# Editing a minibinder against a winged helix-turn-helix protein

The target was a winged helix-turn-helix domain-containing protein from Enterobacteriaceae.

Target sequence, possibly a single domain of the protein: MSTISTDLIARIYAASELPLSNDELYREVQRETGMSDAELHELKEFGSDKTRTSGVKHKVRWFQHTLRQAGVIERVPEKRGVWRYS

Starting minibinder: DLPIIIIFPLGGGRLLVKVIDKNGKVYEIRVDYRKMSLEEIQIKIMATLDDESDATQDDVFDAVLKVIRNQ

This is the structural model for those sequences.
């Protein structure tokens, strides 16, 4: 059972034959970790200002951002919100 | 149409981020980059713009990062 990490996200993109939207990325994370839809959408509280969002989706998006900044993944030129392994 | 993103520096690391979508809906996001990590800022953007596309959320975060890096 895999944990959510920068390496997991990179491997998902590297193994994909097609570019992935974020929704498709979340499904691949679920496949790799075995998490349910309920776990994916569970809201967590962050910071002192009571910000609530999915803890899982946030981790995934943060790791995606990290990979983007490192050049490991890139935006598909004609599709906003869709990324591919470089 | 792309969203309009306007960032007002308020002093002391504080930013007021206004996002106006193609339908005229206005979002306001307040961040303090001296008190918040970049990860915390991304969380707040995602939570506030939950109704908006991932691409819009990315655009807003990138705009905020650009402002922070230019300070």
């Amino acid at each position: 059972m895999s944990t959510i990490s920068t390496d997991l996200i990179a491997r998902i993109y590297a193994a994909s034959e097609l570019p992935l939207s974020n929704d498709e990325l979340y499904r691949e994370v679920q496949r790799e970790t075995g998490m349910s839809d309920a776990e994916l959408h569970e809201l967590k509280e962050f910071g002192s200002d009571k910000t609530r969002t999915s803890g899982v989706k946030h981790k995934v998006r943060w790791f995606q951002h990290t990979l983007r900044q490192a050049g490991v993944i890139e935006r598909v030129p004609e599709k906003r919100g869709v990324w591919r392994y470089s | 149409d792309l969203p309009i993103i306007i960032i007002f520096p308020l002093g002391g690391g504080r930013l007021l981020v206004k996002v106006i979508d193609k339908n005229g809906k206005v979002y306001e996001i307040r961040v303090d980059y001296r008190k918040m990590s970049l990860e915390e800022i991304q969380i707040k953007i995602m939570a506030t713009l939950d109704d908006e596309s991932d691409a819009t959320q990315d655009d807003v975060f990138d705009a905020v990062l650009k402002v922070i890096r230019n300070q």

All structures and binding outcomes described here came from computation, and none was measured.

## 1. Asp62→Gly

Asp62, in the binder's second helix, formed a salt bridge with target Arg68. With glycine there, predicted binding was reduced, and the starting design remained the current lead.

Gly62 made no lasting contact with the target. Losing the charge pair probably explained the result, although glycine also tends to destabilize helices.

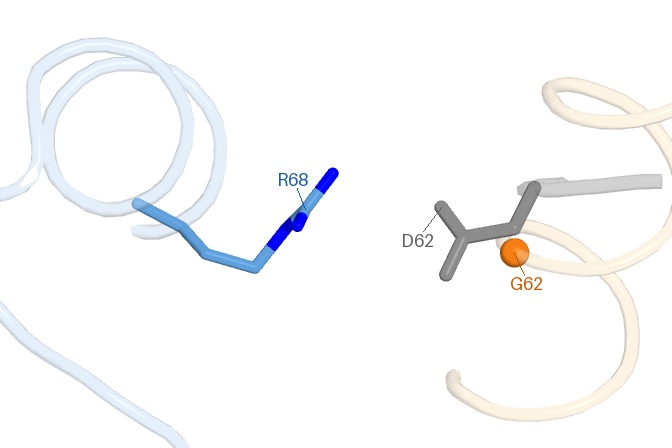
Asp62→Gly beside target Arg68, with the old side chain in gray, the new in orange and target residues in blue. The close-ups each come from a single predicted structure, whose polar contacts are dashed; some don't hold up in repeat predictions, and the text doesn't count them.

## 2. Ala55→Arg

The small Ala55, also in the binder's second helix, rested against target Arg80. The calculation disfavored arginine in its place.

Arg55 still touched target Arg80, bringing like charges together. Their repulsion likely outweighed a new salt bridge between binder Asp59 and target Arg75.

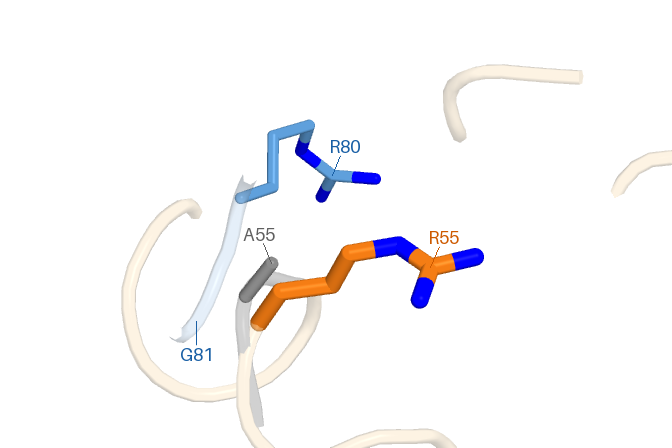
Ala55→Arg with target Arg80 and Gly81.

## 3. Leu65→Thr

Leu65 in the binder's second helix only grazed target His65. Threonine left predicted binding essentially unchanged, and the edit was not kept.

Thr65 had no persistent target partner, suggesting that the original glancing contact had contributed little.

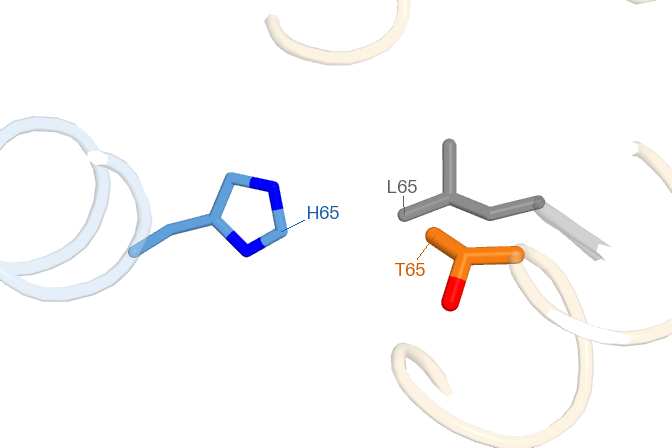
Leu65→Thr near target His65.

## 4. Gln57→Phe + Asp62→Trp

On the binder's second helix, Gln57 hydrogen-bonded to target Arg61, while Asp62 paired with target Arg68. Making both aromatic reduced predicted binding.

Phe57 lay against target Arg61, and Trp62 against target His65, Arg68 and Gln69. Binder Asp59 gained a salt bridge to target Arg75, while binder Met46 lost contact with Arg61. Aromatic packing apparently could not replace the polar bonds, though neither edit could be blamed alone.

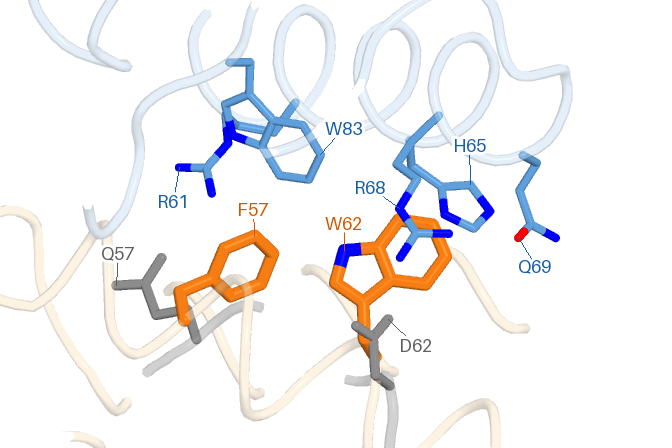
Gln57→Phe + Asp62→Trp among target Arg61, His65, Arg68, Gln69 and Trp83.

## 5. Ile43→Val

Ile43, in the binder's first helix, sat against target Phe46 and His58. Trimming it to valine greatly improved predicted binding, and this variant became the current lead.

Val43 kept those partners and added target Thr51. Nearby, binder Glu39 and Glu40 gained contact with target Phe46, and Glu40 also with target Gly47. Valine is one carbon smaller than isoleucine, so it plausibly let the helix settle closer and brought its neighbors into reach.

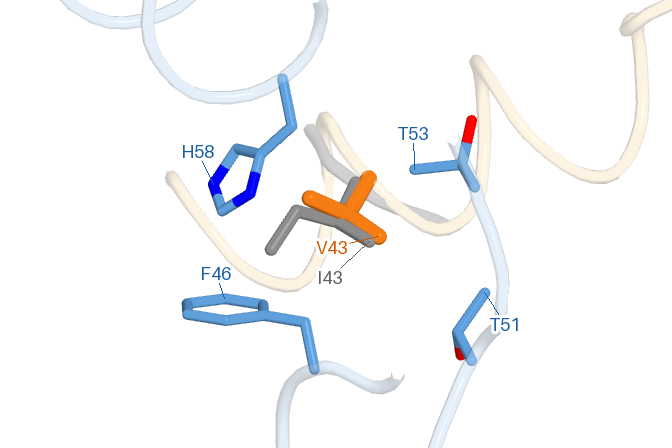
Ile43→Val with target Phe46, Thr51, Thr53 and His58.

## 6. Asp54→Gln

Asp54 in the binder's second helix touched target Asn22 and formed a salt bridge with target Arg61, but lay near the target's similarly charged Asp23. Predicted binding was about the same with glutamine, so the current lead stood.

Gln54 still touched Asn22 and hydrogen-bonded to Arg61. Binder Asp58 gained contact with target Trp83, and binder Asp59 with target Arg75. These gains and the relief from repulsion may have balanced the lost salt bridge.

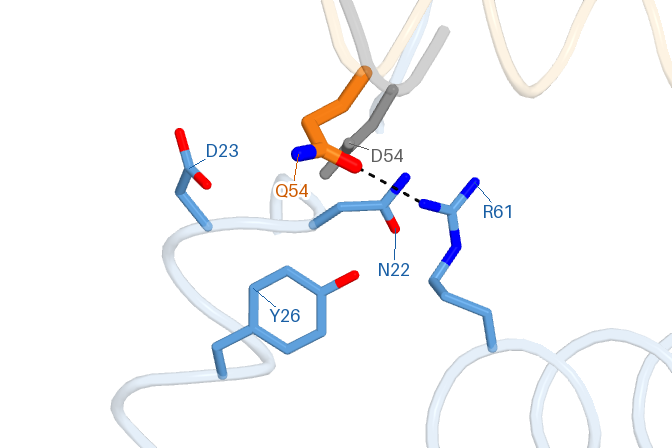
Asp54→Gln with target Asn22, Asp23, Tyr26 and Arg61.

## 7. Glu39→Gln

From the binder's first helix, Glu39 contacted target Phe46, His58 and Trp62, hydrogen-bonding to the histidine. Its neutral counterpart, glutamine, was strongly disfavored by the calculation.

Gln39 retained Trp62 and made a backbone hydrogen bond to His58, but lost Phe46. Binder Glu40 also lost Phe46, and both it and binder Gln42 gave up hydrogen bonds to the target backbone. Since glutamine and glutamate are nearly the same size, the carboxylate itself seemed to hold this region in place.

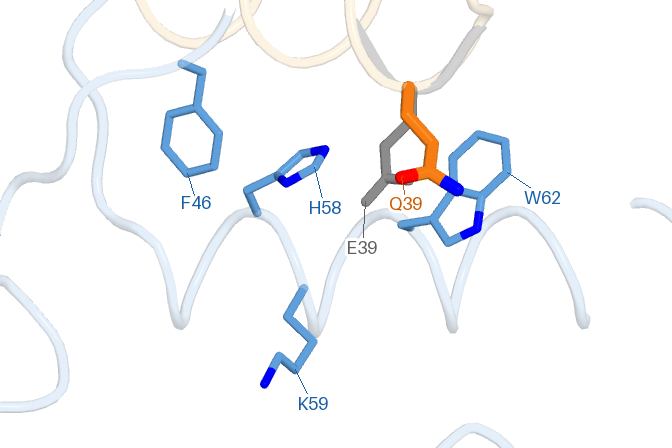
Glu39→Gln beside target Phe46, His58, Lys59 and Trp62.

## 8. Met46→Glu

Met46 in the binder's first helix nestled against target Lys57, His58 and Arg61. Placing glutamate among these residues reduced predicted binding.

Glu46 formed a salt bridge with Arg61 and a hydrogen bond to His58, but no longer touched Lys57. Despite some gains elsewhere, binder Glu40 lost its hold on target Phe46, Gly47 and Ser48. The cost of stripping water from a carboxylate may have exceeded the value of its new bonds.

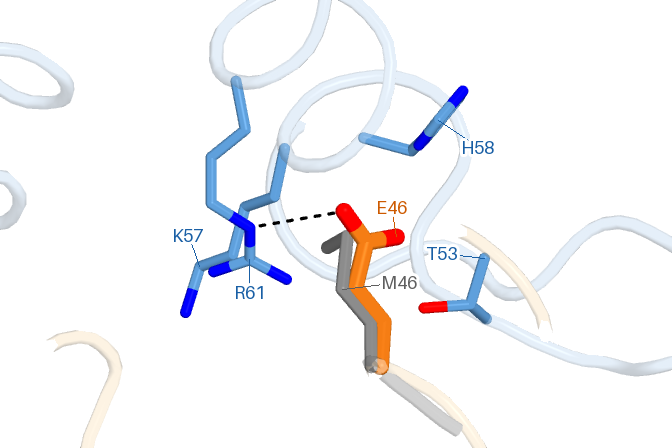
Met46→Glu among target Thr53, Lys57, His58 and Arg61.

## 9. Lys44→Met

Lys44, on the binder's first helix, made only faint contact with target Asp49 and Thr51. Predicted binding was sharply reduced with methionine.

Met44 merely brushed Thr51, while binder Glu39 and Glu40 lost contacts along the target's Phe46 to Ser48 stretch. The lysine's own contacts did not explain so large an effect, although longer-range attraction to Asp49 was a possible factor.

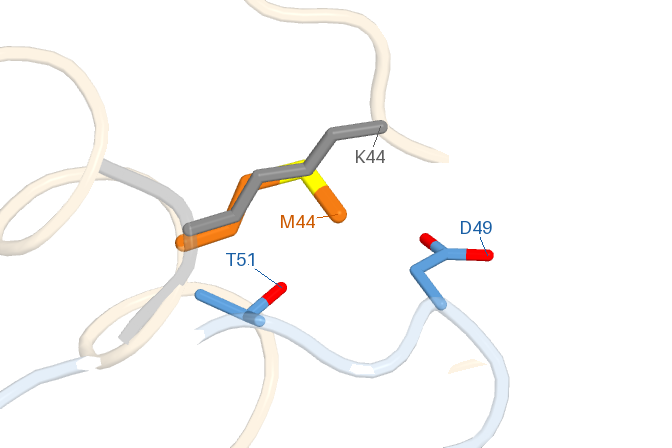
Lys44→Met near target Asp49 and Thr51.

## 10. Leu38→Pro + Asp58→Glu

Leu38 in the binder's first helix leaned on target Trp62, and Asp58 in the second formed a salt bridge with target Arg61. Together the edits improved predicted binding, and both joined Val43 in the current lead.

Pro38 stayed against Trp62, while Glu58 traded the salt bridge for hydrogen bonds to target Asn22 and Trp83. The longer acid may have reached better partners, or proline may have stiffened the local backbone. Neither edit was tested alone.

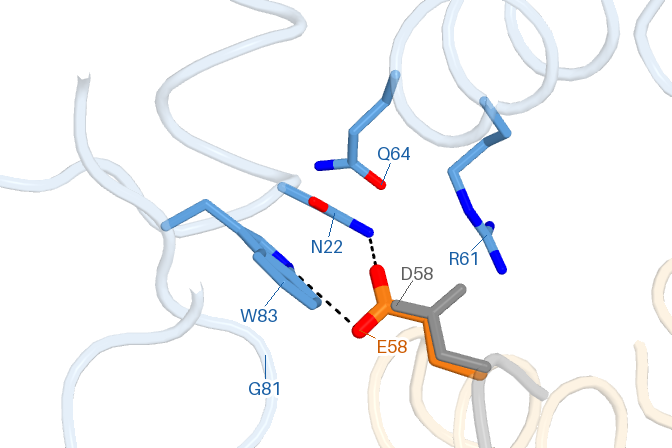
Asp58→Glu with target Asn22, Arg61, Gln64, Gly81 and Trp83.

## 11. Glu39→Arg

Binder Glu39 still lay against target Phe46 and Trp62 and hydrogen-bonded to target His58. Reversing its charge greatly reduced predicted binding.

Arg39 touched His58 and Trp62, with a backbone hydrogen bond to the former, but lost Phe46. Binder Glu40 let go of target Phe46 and Ser48. The resemblance to the glutamine variant suggested a need for negative charge here, perhaps because target Lys59 was nearby.

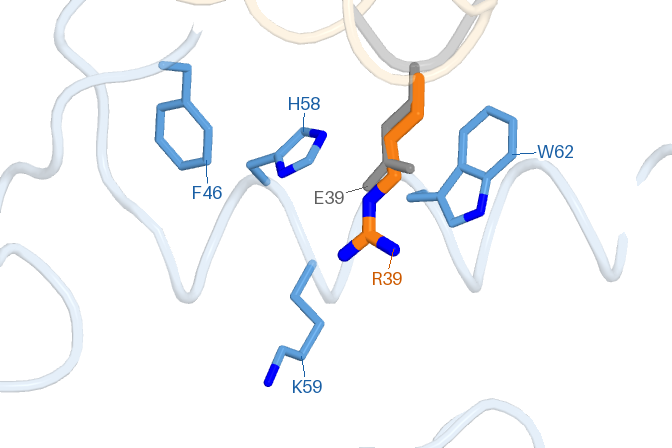
Glu39→Arg beside target Phe46, His58, Lys59 and Trp62.

## 12. Gln57→Val + Glu58→Arg

These neighbors in the binder's second helix both made hydrogen bonds, Gln57 to target Arg61 and Glu58 to target Asn22 and Trp83. The calculation strongly disfavored the paired edits.

The variant could not be placed reliably on the target, so its contacts were unknown. Valine's side chain cannot hydrogen-bond, and arginine brought positive charge toward an arginine-rich surface. Either could have contributed.

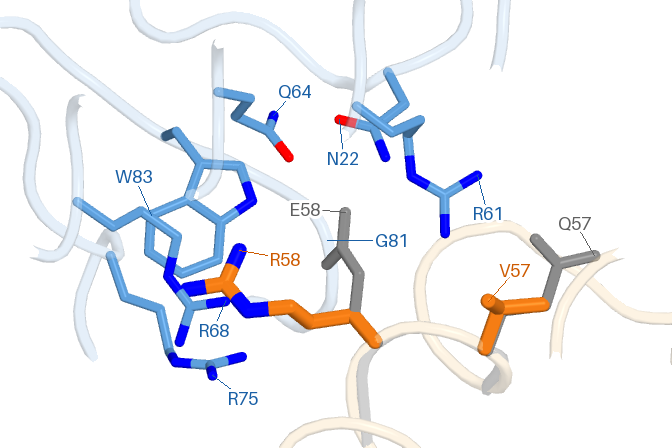
Gln57→Val + Glu58→Arg, overlaid on the earlier design's pose, with target Asn22, Arg61, Arg68, Arg75 and Trp83.

## 13. Glu40→Arg + Glu58→Val

Glu40 in the binder's first helix touched target Phe46 and Gly47 and hydrogen-bonded to the backbone of target Ser48. Binder Glu58 bonded to target Asn22 and Trp83. With both acids replaced, predicted binding was much reduced.

Again, no trustworthy bound arrangement emerged. Removing hydrogen-bond acceptors and negative charge probably suited this basic site poorly, but the effects of the two edits could not be separated.

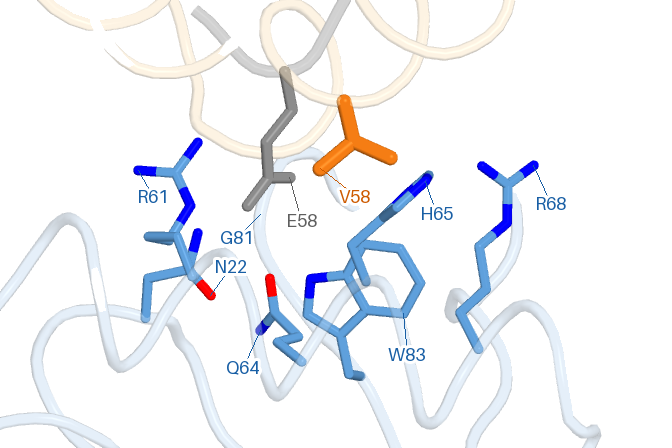
Glu58→Val with target Asn22, Arg61, Gln64, Arg68 and Trp83.

## 14. Asp54→Glu

In the current lead, binder Asp54 touched target Asn22, hydrogen-bonded to target Tyr26 and paired with target Arg61, still close to target Asp23. Glutamate was favored by the calculation and was carried forward.

Glu54 preserved the salt bridge and the Tyr26 bond, added packing against Tyr26 and a hydrogen bond to Asn22, and no longer crowded Asp23. The extra carbon apparently put the charge in a better place. Glutamine had offered similar length without the charge, which may be why it made no difference.

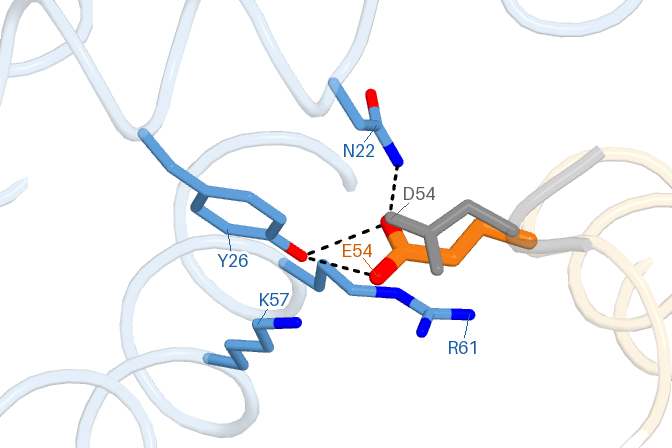
Asp54→Glu with target Asn22, Tyr26, Lys57 and Arg61.

## 15. Lys44→Val

Binder Lys44 continued to skim target Asp49 and Thr51. Exchanging it for valine reduced predicted binding by a wide margin.

Val44 scarcely reached Thr51. Binder Glu39 and Glu40 lost target Phe46, and Glu39 also lost a salt bridge that it made with target Lys59 in the current lead. As with methionine, the losses fell mostly on neighbors, hinting that lysine helped position the helix indirectly.

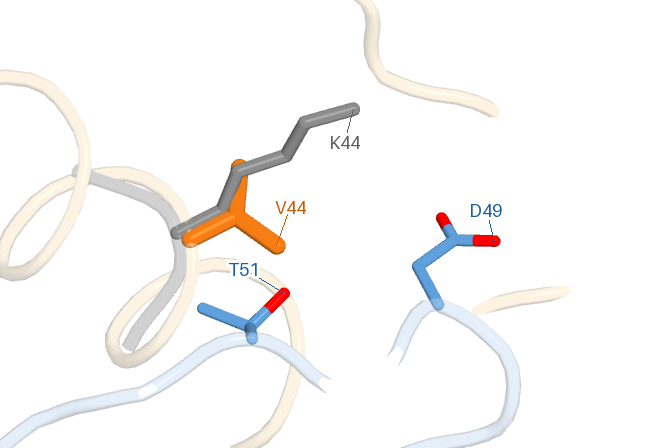
Lys44→Val near target Asp49 and Thr51.

## 16. Gln57→Asn

Binder Gln57 lay along target Arg61 and hydrogen-bonded to it. The shorter asparagine was heavily disfavored by the calculation.

Asn57 hardly touched Arg61. Binder Glu54 lost its bond to target Asn22 and came near target Asp23, although binder Gln42 gained a bond to the backbone of target Trp62. With the amide group preserved, insufficient reach was the likely problem.

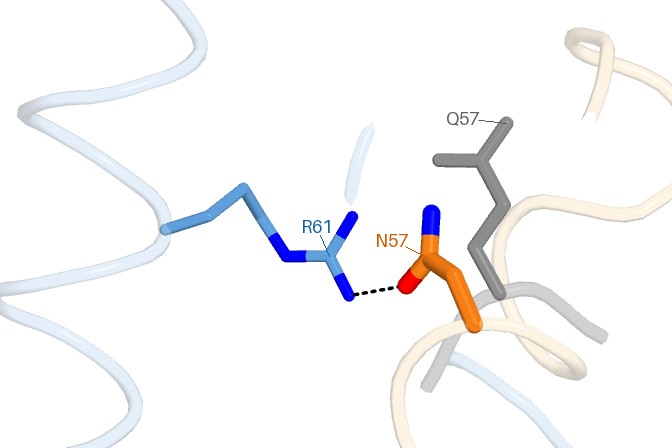
Gln57→Asn beside target Arg61.

## 17. Val43→Ile

Binder Val43 fitted against target Phe46, Thr51 and His58. Restoring the original isoleucine reduced predicted binding, so valine stayed.

Ile43 lost Thr51, binder Glu39 and Glu40 came away from Phe46, and Glu39 no longer paired with target Lys59. This largely mirrored variant 5, supporting the idea that extra bulk held the helix off the target.

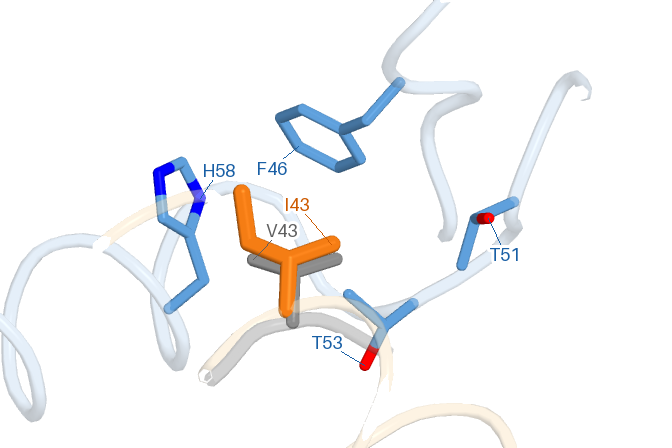
Val43→Ile with target Phe46, Thr51, Thr53 and His58.

## 18. Leu2→Trp + Val43→Leu

Leu2, in a loop at the binder's amino terminus, touched target Arg80, while binder Val43 contacted target Phe46, Thr51 and His58. When both were enlarged, predicted binding was greatly reduced.

Trp2 found no stable partner, and Leu43 missed Thr51. Binder Gln42 and Ala47 gained packing, but binder Glu39 lost target Phe46 and Lys59, and its bond to His58 shifted to the backbone. The pattern resembled that of isoleucine at position 43, though the tryptophan may have shared responsibility.

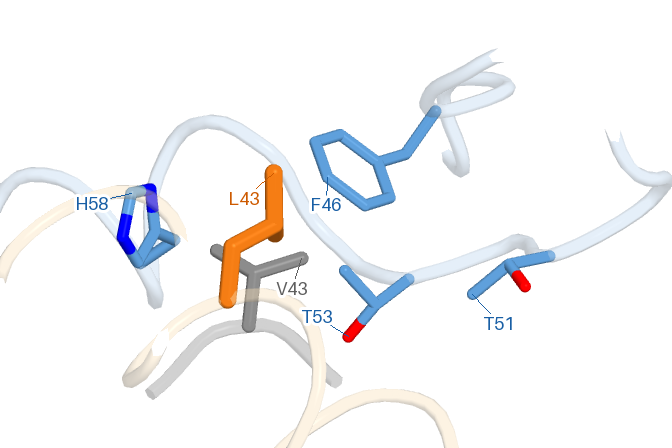
Val43→Leu with target Phe46, Thr51, Thr53 and His58.

## 19. Leu2→Met + Glu54→Ala

Binder Leu2 rested on target Arg80, and binder Glu54 bonded to target Asn22, Tyr26 and Arg61. The calculation strongly disfavored this variant, leaving the current lead in place.

Met2 maintained the Arg80 contact. Ala54 touched Asn22 and made a backbone hydrogen bond to Arg61, but lost Tyr26 and the salt bridge. Binder Glu39 and Glu40 also shed contacts. Removing the carboxylate seemed the likelier cause, though neither edit was isolated.

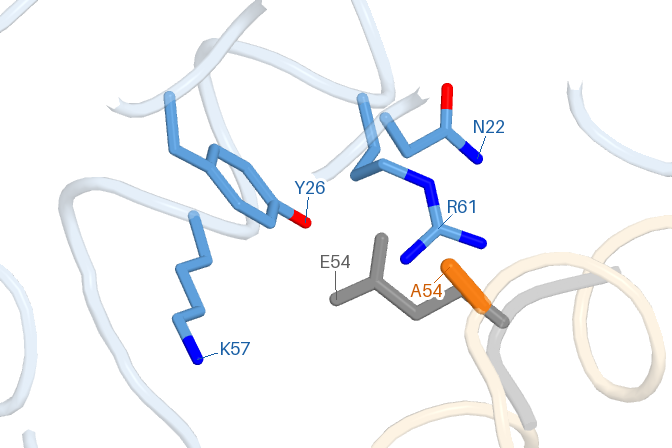
Glu54→Ala with target Asn22, Tyr26, Lys57 and Arg61.

## The final design

The best design was variant 14, carrying Leu38→Pro + Ile43→Val + Asp54→Glu + Asp58→Glu. Its predicted binding was greatly improved over the start, and its interface was modelled with confidence.

Final sequence: DLPIIIIFPLGGGRLLVKVIDKNGKVYEIRVDYRKMSPEEIQVKIMATLDDESEATQEDVFDAVLKVIRNQ

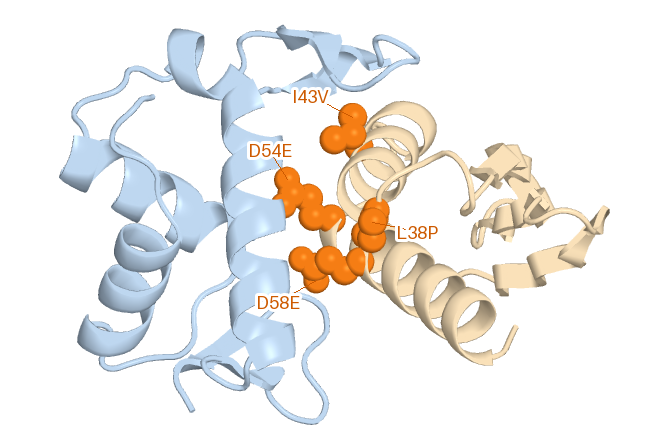
The whole final complex, with the target in pale blue, the binder in pale orange and side chains that differ from the start as orange spheres.

## What this target wants from a binder

On the binder's first helix, the predictions favored a close fit against target Phe46, Thr51, His58 and Trp62. That meant a small hydrophobic valine at position 43, glutamate at 39 and methionine over glutamate at 46. Lysine was preferred at 44 despite its sparse contacts, and disfavored variants often loosened binder Glu40 from the target.

On the second helix, the predictions favored acidic and polar side chains long enough to reach their partners. Binder Glu54 served target Asn22, Tyr26 and Arg61, binder Gln57 also held Arg61, and binder Asp62 paired with target Arg68 and Arg75. Binder Glu58, facing target Asn22 and Trp83, was favored jointly with binder Pro38.

The predictions argued against extra bulk at binder position 43, a shorter side chain at 57, positive charge beside the target's arginines, and aromatic rings in place of the polar bonds at 57 and 62. The favored edits were mostly conservative, adding or removing a single carbon while keeping the side chain's chemistry.